Substitutions in a nanobody against a KANL3/Tex30 hydrolase-like protein

The target is a bacterial KANL3/Tex30 alpha/beta hydrolase-like domain-containing protein: MNTFILPGYSSSNKEWLEQCSTSISVDGFIRPVYWDHWKDEKEIFDAKEKANLIARHSKGDKVNIIAKSIGTIVASLVINQIPDQINKVIFCGIPLNDINSLEKKIILDSIAKIDKAKIICLQNNKDPHGDESQVKDFLSDSIEIKIKEADNHSYNYFKDFNDFLNS

The starting nanobody, numbered sequentially along its chain: QVQLVEYGGGSVQAGGYLRLSCVASGSISSISSTGWYRQAPGKERELVASIFRSGLTEYADSVKGRFTISRDNAKNTVYLQMNSLKPEDTAVYYCAAIRFGLQSKIYWGQGTQVTVSS

In silico complex, binder last:
């Protein structure tokens, strides 16, 4: 079992990634993913390239995914490539205010390829990147949405992550 | 490509105010958000405020209630109104625009110096 942790875009997410990595307790390997543009700001972030690398790394093994913000696009591309290998997926902070109809369709297509019991969305109700009403309209009743009382994009809900991954 | 030019930096006494402007040009229709970052000497560049295409805003805790970000779409300009300035607000302020999605990139302006004297 490989558990991939896919952070948000900015390098400030490095702290979240490391805290999440040390807080998760699941069988197998914990795979925190560091984005290349954190080291070289000339790098263009290419979600399909990142998803291809993750799918290749997971060959033959079951996969958990914890994905935040831009990481939810990468996760969706991974799910679309290897749906039969997906064990459990956590989305947090789907960046609905930042993405277009193509990226939105990619996310919805990915959710449709796996059992809805395998995926949960954690959502801060006043997240500036996409609020409670936006995420509920977008996902409808396709998967479980767990609402949190917060006005930020931080998602430090590591206990909830463990509870879902071990459920 | 996106080009960003900052205006309005300068020197001011503590308790004063400044207004920064960021004028965007080029392929701006794909921009998801525009914001202000700052970098003081010897420190990391930090987010100050962002405004999303939707009109929603985000602020660093250190500036909430003192700074206001706004946008004029007709002029492709984003503003940062900085009130109740403190010496710790002294930094180079950078405008940044983010194209977010399948290919994501941040575009930076040249920066404008803000100096707050005690």
């Amino acid at each position: 079992m490989n558990t991939f942790i896919l952070p948000g875009y900015s390098s400030s997410n490095k702290e979240w990634l490391e805290q999440c990595s040390t807080s998760i307790s699941v069988d197998g390997f914990i795979r925190p993913v560091y984005w290349d543009h954190w080291k070289d700001e000339k790098e263009i972030f290419d979600a399909k390239e990142k998803a291809n690398l993750i799918a290749r790394h997971s060959k033959g093994d079951k996969v958990n995914i914890i994905a935040k913000s831009i990481g939810t696009i990468v996760a969706s591309l991974v799910i679309n490539q290897i749906p039969d290998q997906i064990n459990k997926v956590i989305f947090c902070g789907i960046p609905l205010n930042d993405i277009n109809s193509l990226e939105k369709k990619i996310i919805l297509d990915s959710i449709a390829k796996i059992d809805k019991a395998k995926i949960i969305c954690l959502q801060n109700n006043k997240d500036p990147h996409g609020d409670e009403s936006q995420v509920k309209d977008f996902l409808s009743d396709s998967i479980e949405i767990k609402i949190k009382e917060a006005d930020n994009h931080s998602y430090n809900y590591f206990k909830d992550f463990n509870d879902f991954l071990n459920s | 490509q996106v080009q960003l030019v900052e205006y309005g930096g300068g020197s001011v006494q503590a308790g004063g105010y400044l207004r920064l402007s960021c004028v965007a040009s080029g392929s701006i229709s794909s921009i998801s958000s525009t914001g202000w970052y700052r970098q003081a000497p010897g420190k990391e560049r930090e987010l100050v405020a962002s405004i999303f295409r939707s009109g929603l805003t985000e602020y660093a805790d250190s500036v909430k209630g003192r700074f206001t970000i706004s946008r004029d779409n007709a002029k492709n300009t984003v503003y940062l109104q900085m009130n109740s300035l403190k010496p710790e607000d002294t930094a180079v302020y950078y405008c940044a625009a983010i194209r977010f999605g399948l290919q994501s990139k941040i575009y930076w302006g040249q920066g404008t110096q803000v100096t707050v004297s005690s």

Every structure and effect described here is a model's prediction, not a measurement.

The first round makes S54N in the binder's CDR2, which is predicted to favor binding strongly. Ser54 only grazes the target's Asn97, whereas the longer Asn54 hydrogen bonds to it, and the binder's Phe52 now packs against it too. The amide probably supplies the reach that serine lacks. S54N is carried forward.

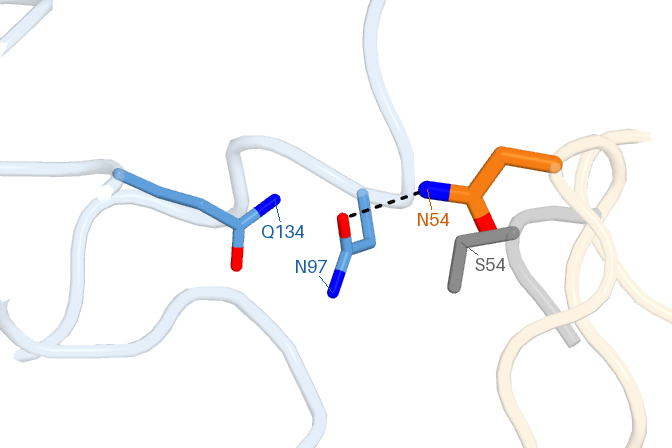
S54N beside the target's Asn97 and Gln134, with the old side chain in gray, the new one in orange and target residues in blue. Here and below, any dashes link polar atoms that lie close in one sampled model; only those that persist from model to model count as bonds in the text.

F52S, also in CDR2, greatly weakens predicted binding. The phenyl ring lies against the target's Asn97, Asp98, Pro128 and His129, while serine manages only a brush with Asp98. The binder's Phe100 also trades the target's Pro95 and Ile99 for Tyr9. A small hydroxyl apparently cannot replace so broad a surface, and Phe52 stays.

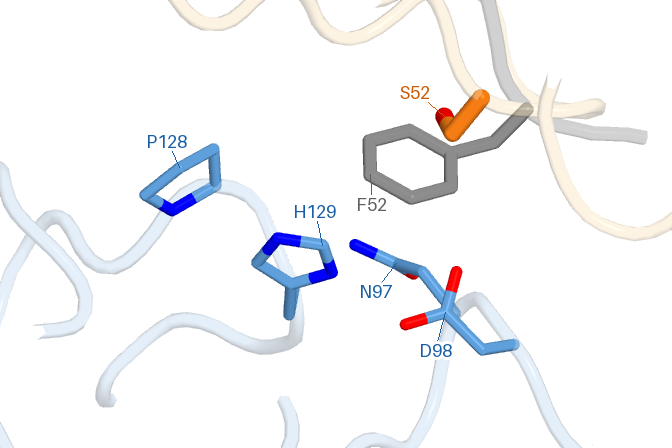
F52S with the target's Asn97, Asp98, Pro128 and His129.

The binder bearing G101F in CDR3 is expected to stick far worse than the best design so far. Gly101 sits just within reach of the target's Ala47, Ile70, Ile73 and Glu103, all in helices. With phenylalanine, the model cannot place the binder reliably. There may be no room for a ring, or the loop may need glycine's flexibility, so glycine remains.

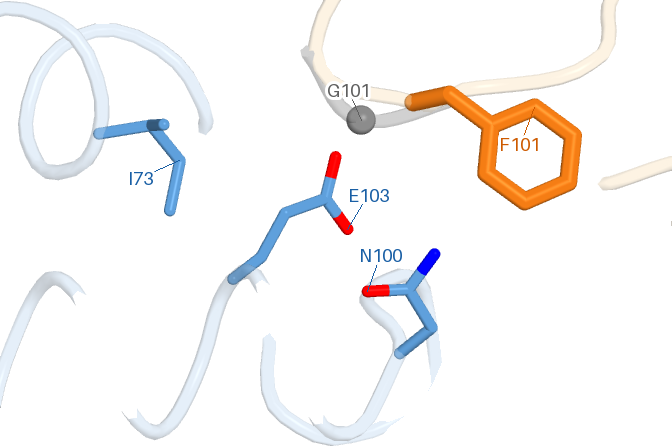
G101F with the target's Ile73, Asn100 and Glu103.

R53K in CDR2 leaves predicted affinity about where it was. Arg53 hardly meets the target's Asn100, and lysine finds no lasting partner. The charge is preserved and there is little contact to lose, which may explain the indifference. The substitution is not kept.

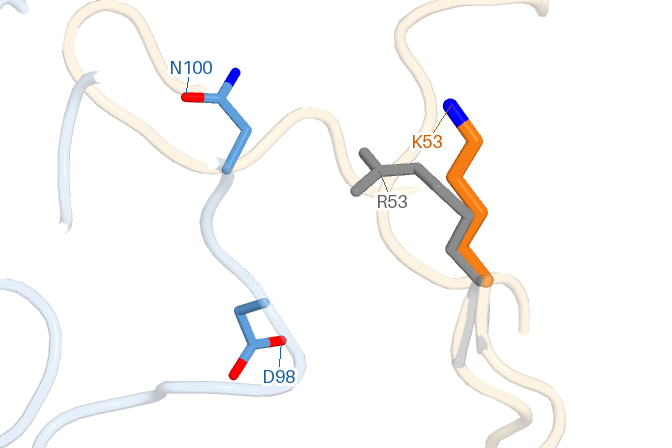
R53K near the target's Asp98 and Asn100.

N54Y is predicted to disfavor binding heavily. In place of asparagine's hydrogen bond to the target's Asn97, tyrosine packs on Asn97 and Asp98 and hydrogen bonds to Asp98 and His129. The binder's Leu56 and Arg45 gain contacts too. However, its Ser32 loses both packing and a hydrogen bond at Asp98, and its Phe52 leaves Asn97. The ring seems to win its contacts at its neighbors' expense. Asn54 stays.

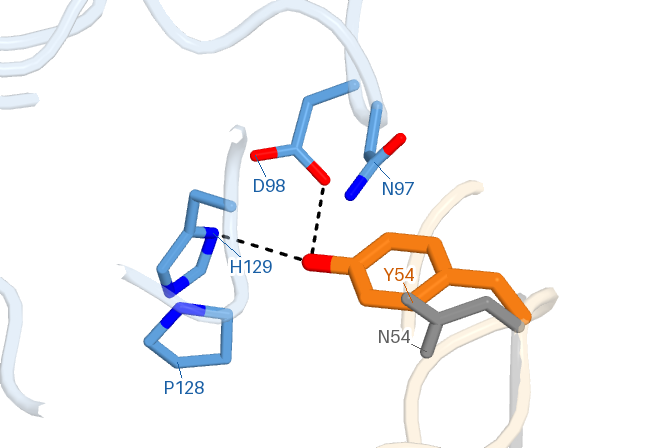
N54Y with the target's Asn97, Asp98, Pro128 and His129, the old binder laid onto the new pose.

The next round pairs Q103L with K105R in CDR3, and together they improve predicted binding. Gln103 only skims the target loop from Ile44 to Asp46, while Leu103 packs against Ile44 and Asp46. Arg105, like the lysine before it, lightly touches the target's Tyr9 and Ile44. Leucine against isoleucine is a natural hydrophobic match, though the two effects cannot be separated. Both substitutions are carried forward.

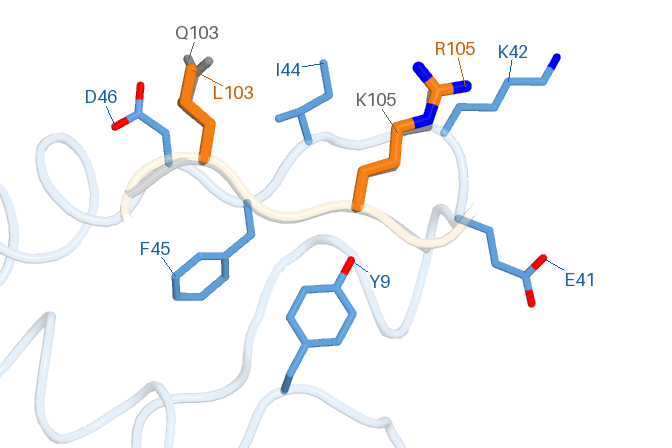
Q103L and K105R with the target's Tyr9, Glu41 and Ile44 to Asp46.

With R53K, L56S and F100L together, the binder is expected to hold the target better than the best design so far. Lys53 now hydrogen bonds to the backbone of the target's Asn97, while position 56 remains marginal. Phe100 packs on the target's Ile70, Pro95, Asp98 and Ile99, whereas Leu100 lies against Tyr9 and Asp98.

The interface adjusts around them. The binder's Arg45 forms a salt bridge with Glu41, its Asn54 packs on Pro128 and its Ile98 on Tyr9. Meanwhile its Ser32 loses a hydrogen bond to Asp98, and its Phe52 releases Asn97 and Asp98. The gain may reflect this overall reseating, and no single substitution can claim it. All three are kept.

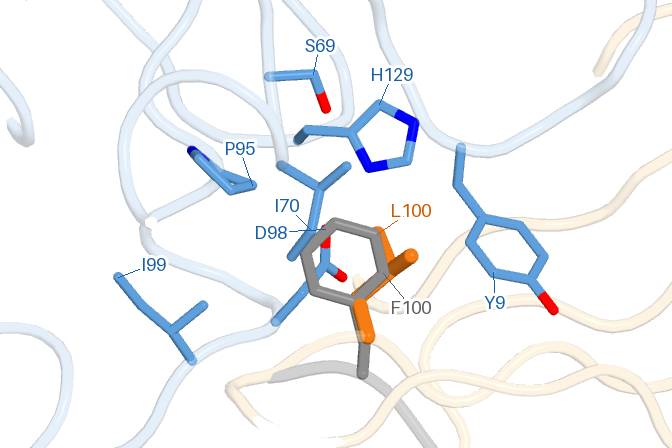
F100L with the target's Tyr9, Ile70, Pro95, Asp98 and Ile99.

Combining S32L in CDR1 with I98V and S104Y in CDR3 severely compromises predicted affinity. Beforehand, the binder's Ser32 packs on Asp98, its Ile98 on Tyr9, and its Ser104 on Tyr9 and Phe45, with a backbone hydrogen bond to Phe45. Afterward there is no dependable pose. Enlarging two closely packed serines could cause crowding, but the culprit is unknown. None is kept.

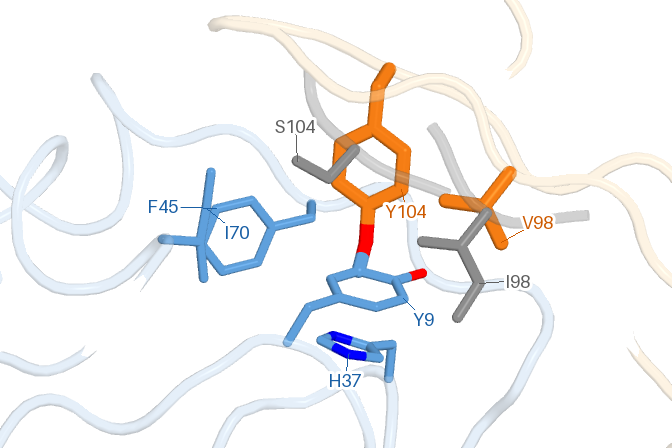
S104Y and I98V with the target's Tyr9, Phe45 and Ile70.

S33E in CDR1 with I106T in CDR3 has an essentially neutral predicted influence on binding. Ser33 has no regular partner, and glutamate just reaches the target's His129. Thr106 retains the binder's backbone hydrogen bond to Tyr9 and adds another, while the binder's Trp108 loses its packing on Glu41. These small changes may cancel, or each may matter little. Neither substitution is adopted.

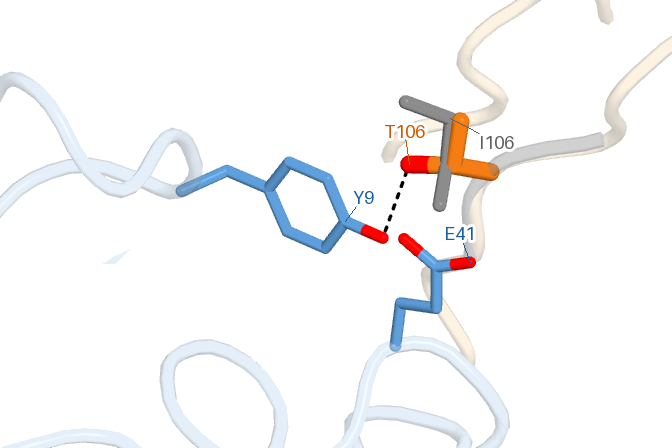
I106T with the target's Tyr9 and Glu41.

S32H, G101K and L103R together sharply weaken predicted binding. They replace the binder's serine against Asp98, its glycine near Ile70 and Ile73, and its leucine against Ile44 and Asp46, and no trustworthy complex emerges. Long charged side chains plausibly fit poorly beside those isoleucines despite the acidic residues nearby, although histidine could equally be responsible. All three are dropped.

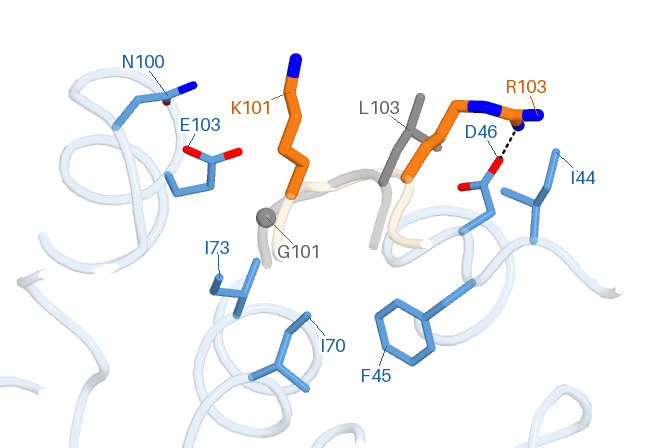
L103R and G101K with the target's Ile44, Asp46, Ile70, Ile73 and Glu103.

The binder carrying S32K, L103V and S104Y is expected to stick much less well than the best design so far. All three original residues pack on the target, at Asp98 and along the Ile44 to Asp46 loop, but the variant's placement is too uncertain to interpret. As in the earlier S104Y combination, position 32 grows as well, so tyrosine cannot be singled out. These are also discarded.

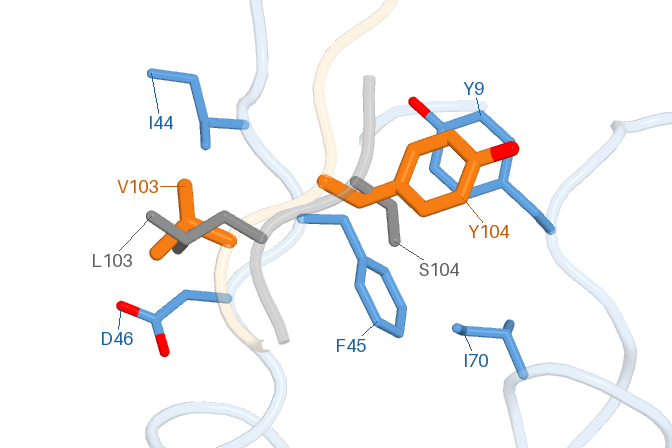
S104Y and L103V with the target's Tyr9 and Ile44 to Asp46.

I106T alone largely spares predicted affinity. The backbone hydrogen bond to the target's Tyr9 persists, and threonine again adds a second bond. That bond may merely replace one to water, bringing little net benefit. The binder keeps Ile106.

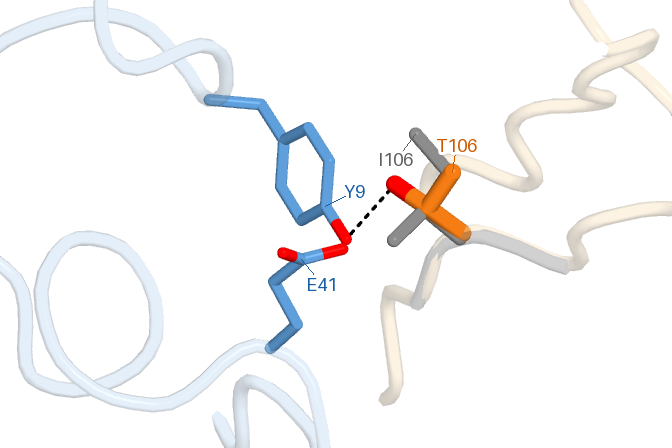
I106T on its own, beside the target's Tyr9 and Glu41.

L100P in CDR3 is predicted to disfavor binding strongly. Proline keeps leucine's contact with the target's Asp98 but exchanges Tyr9 for Ile70. The binder's Arg99 gains a salt bridge with Glu103, yet its Lys53 loses the bond to Asn97, its Leu102 leaves Lys48 and its Leu103 leaves Ile44. Proline's constrained backbone probably reshapes the loop, spreading the damage. Leu100 stays.

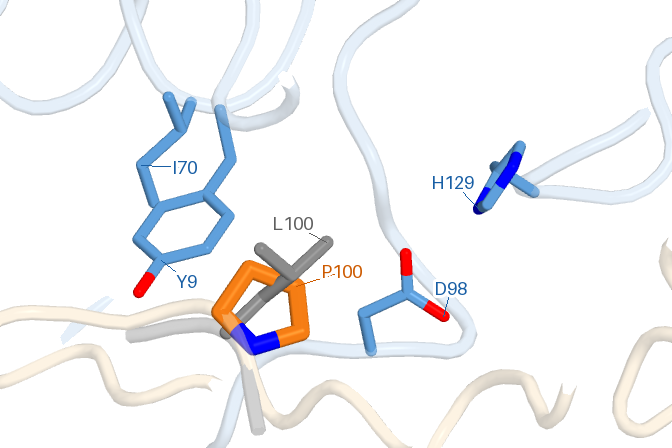
L100P with the target's Tyr9, Ile70 and Asp98.

S32T weakens predicted binding. Both serine and threonine pack on the target's Asp98, so the differences lie elsewhere. The binder's Asn54 swaps Pro128 for a hydrogen bond to Asn97, and its Phe52 and Glu58 gain packing, but its Lys53 loses Asn97 and its Ile98 loses Tyr9. Even one extra methyl group seems enough to shift the fit. Ser32 is retained.

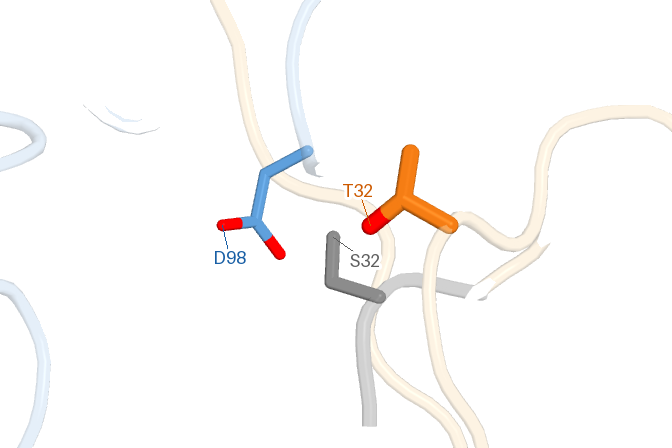
S32T against the target's Asp98.

With S33E alone, the binder is expected to stick about as well as the best design so far. Glutamate again only brushes the target's His129, where serine has no consistent contact. The position appears peripheral, and the substitution is left out.

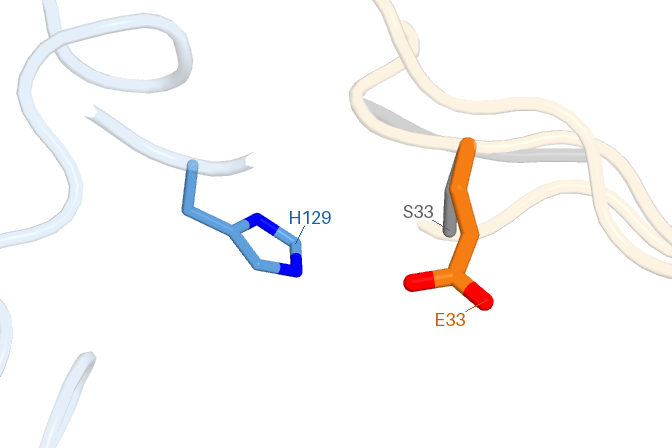
S33E near the target's His129.

L100V together with R105K lowers predicted affinity. Like proline, the shorter valine packs on the target's Ile70 and Asp98 and gives up Tyr9. Lys105 only grazes Tyr9 and Ile44, whereas arginine has by now settled against Ile44. Either loss of packing could account for the decline, and neither substitution is kept.

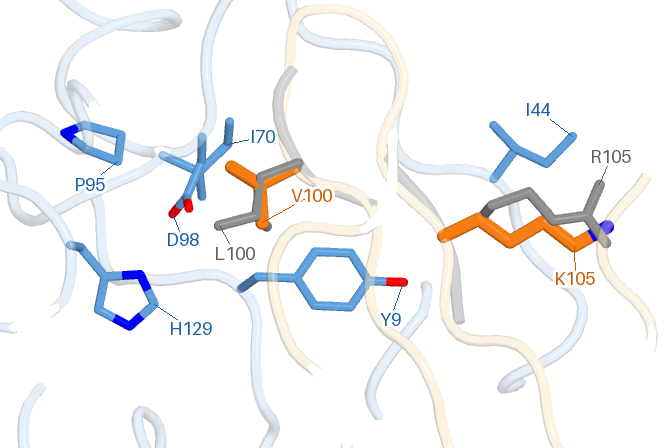
L100V and R105K with the target's Tyr9, Ile44, Ile70 and Asp98.

The best design overall comes from the seventh round and carries R53K, S54N, L56S, F100L, Q103L and K105R. It has a confidently modelled interface and is predicted to bind far better than the start.

Its sequence is: QVQLVEYGGGSVQAGGYLRLSCVASGSISSISSTGWYRQAPGKERELVASIFKNGSTEYADSVKGRFTISRDNAKNTVYLQMNSLKPEDTAVYYCAAIRLGLLSRIYWGQGTQVTVSS

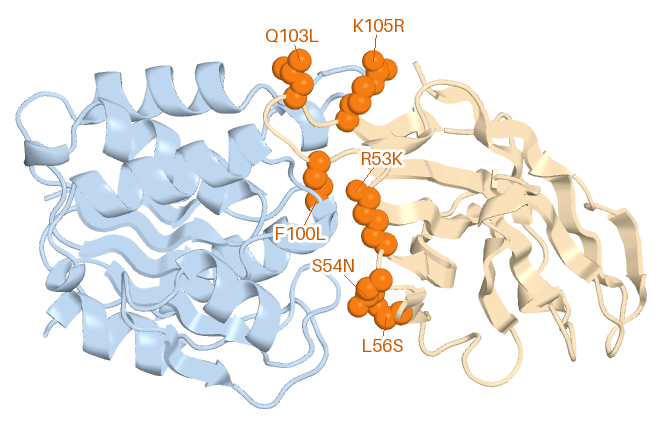
The final complex, with the target in pale blue, the binder in pale orange and side chains that differ from the start as orange spheres.

The predictions favor a binder that holds two patches of this target. On one, CDR3 runs past Tyr9 and along Ile44 to Lys48. Backbone hydrogen bonds join the binder's Leu102 to Ala47 and Glu103, its Ser104 to Phe45 and its Ile106 to Tyr9. Aliphatic side chains supply much of the packing through the binder's Ile98, Leu100, Leu102 and Leu103, alongside Arg105, although the gains at 100, 103 and 105 come only from combinations. Framework residues Arg45 and Trp108 engage the target's Glu41.

On the other patch, formed by the target's Asn97, Asp98, Pro128 and His129, the predictions favor a broad ring at binder position 52, a compact amide at 54 and a small serine at 32, with Lys53 reaching the target's backbone. Binder positions 33 and 106 tolerate the polar replacements tried without benefiting.

What the predictions discourage is stripping the ring from 52, placing one at 54 or 101, putting proline at 100 and enlarging 32. Tyrosine at 104 is suspect, though never tested alone. An added hydrogen bond or salt bridge appears to be worth little if the surrounding contacts loosen to accommodate it.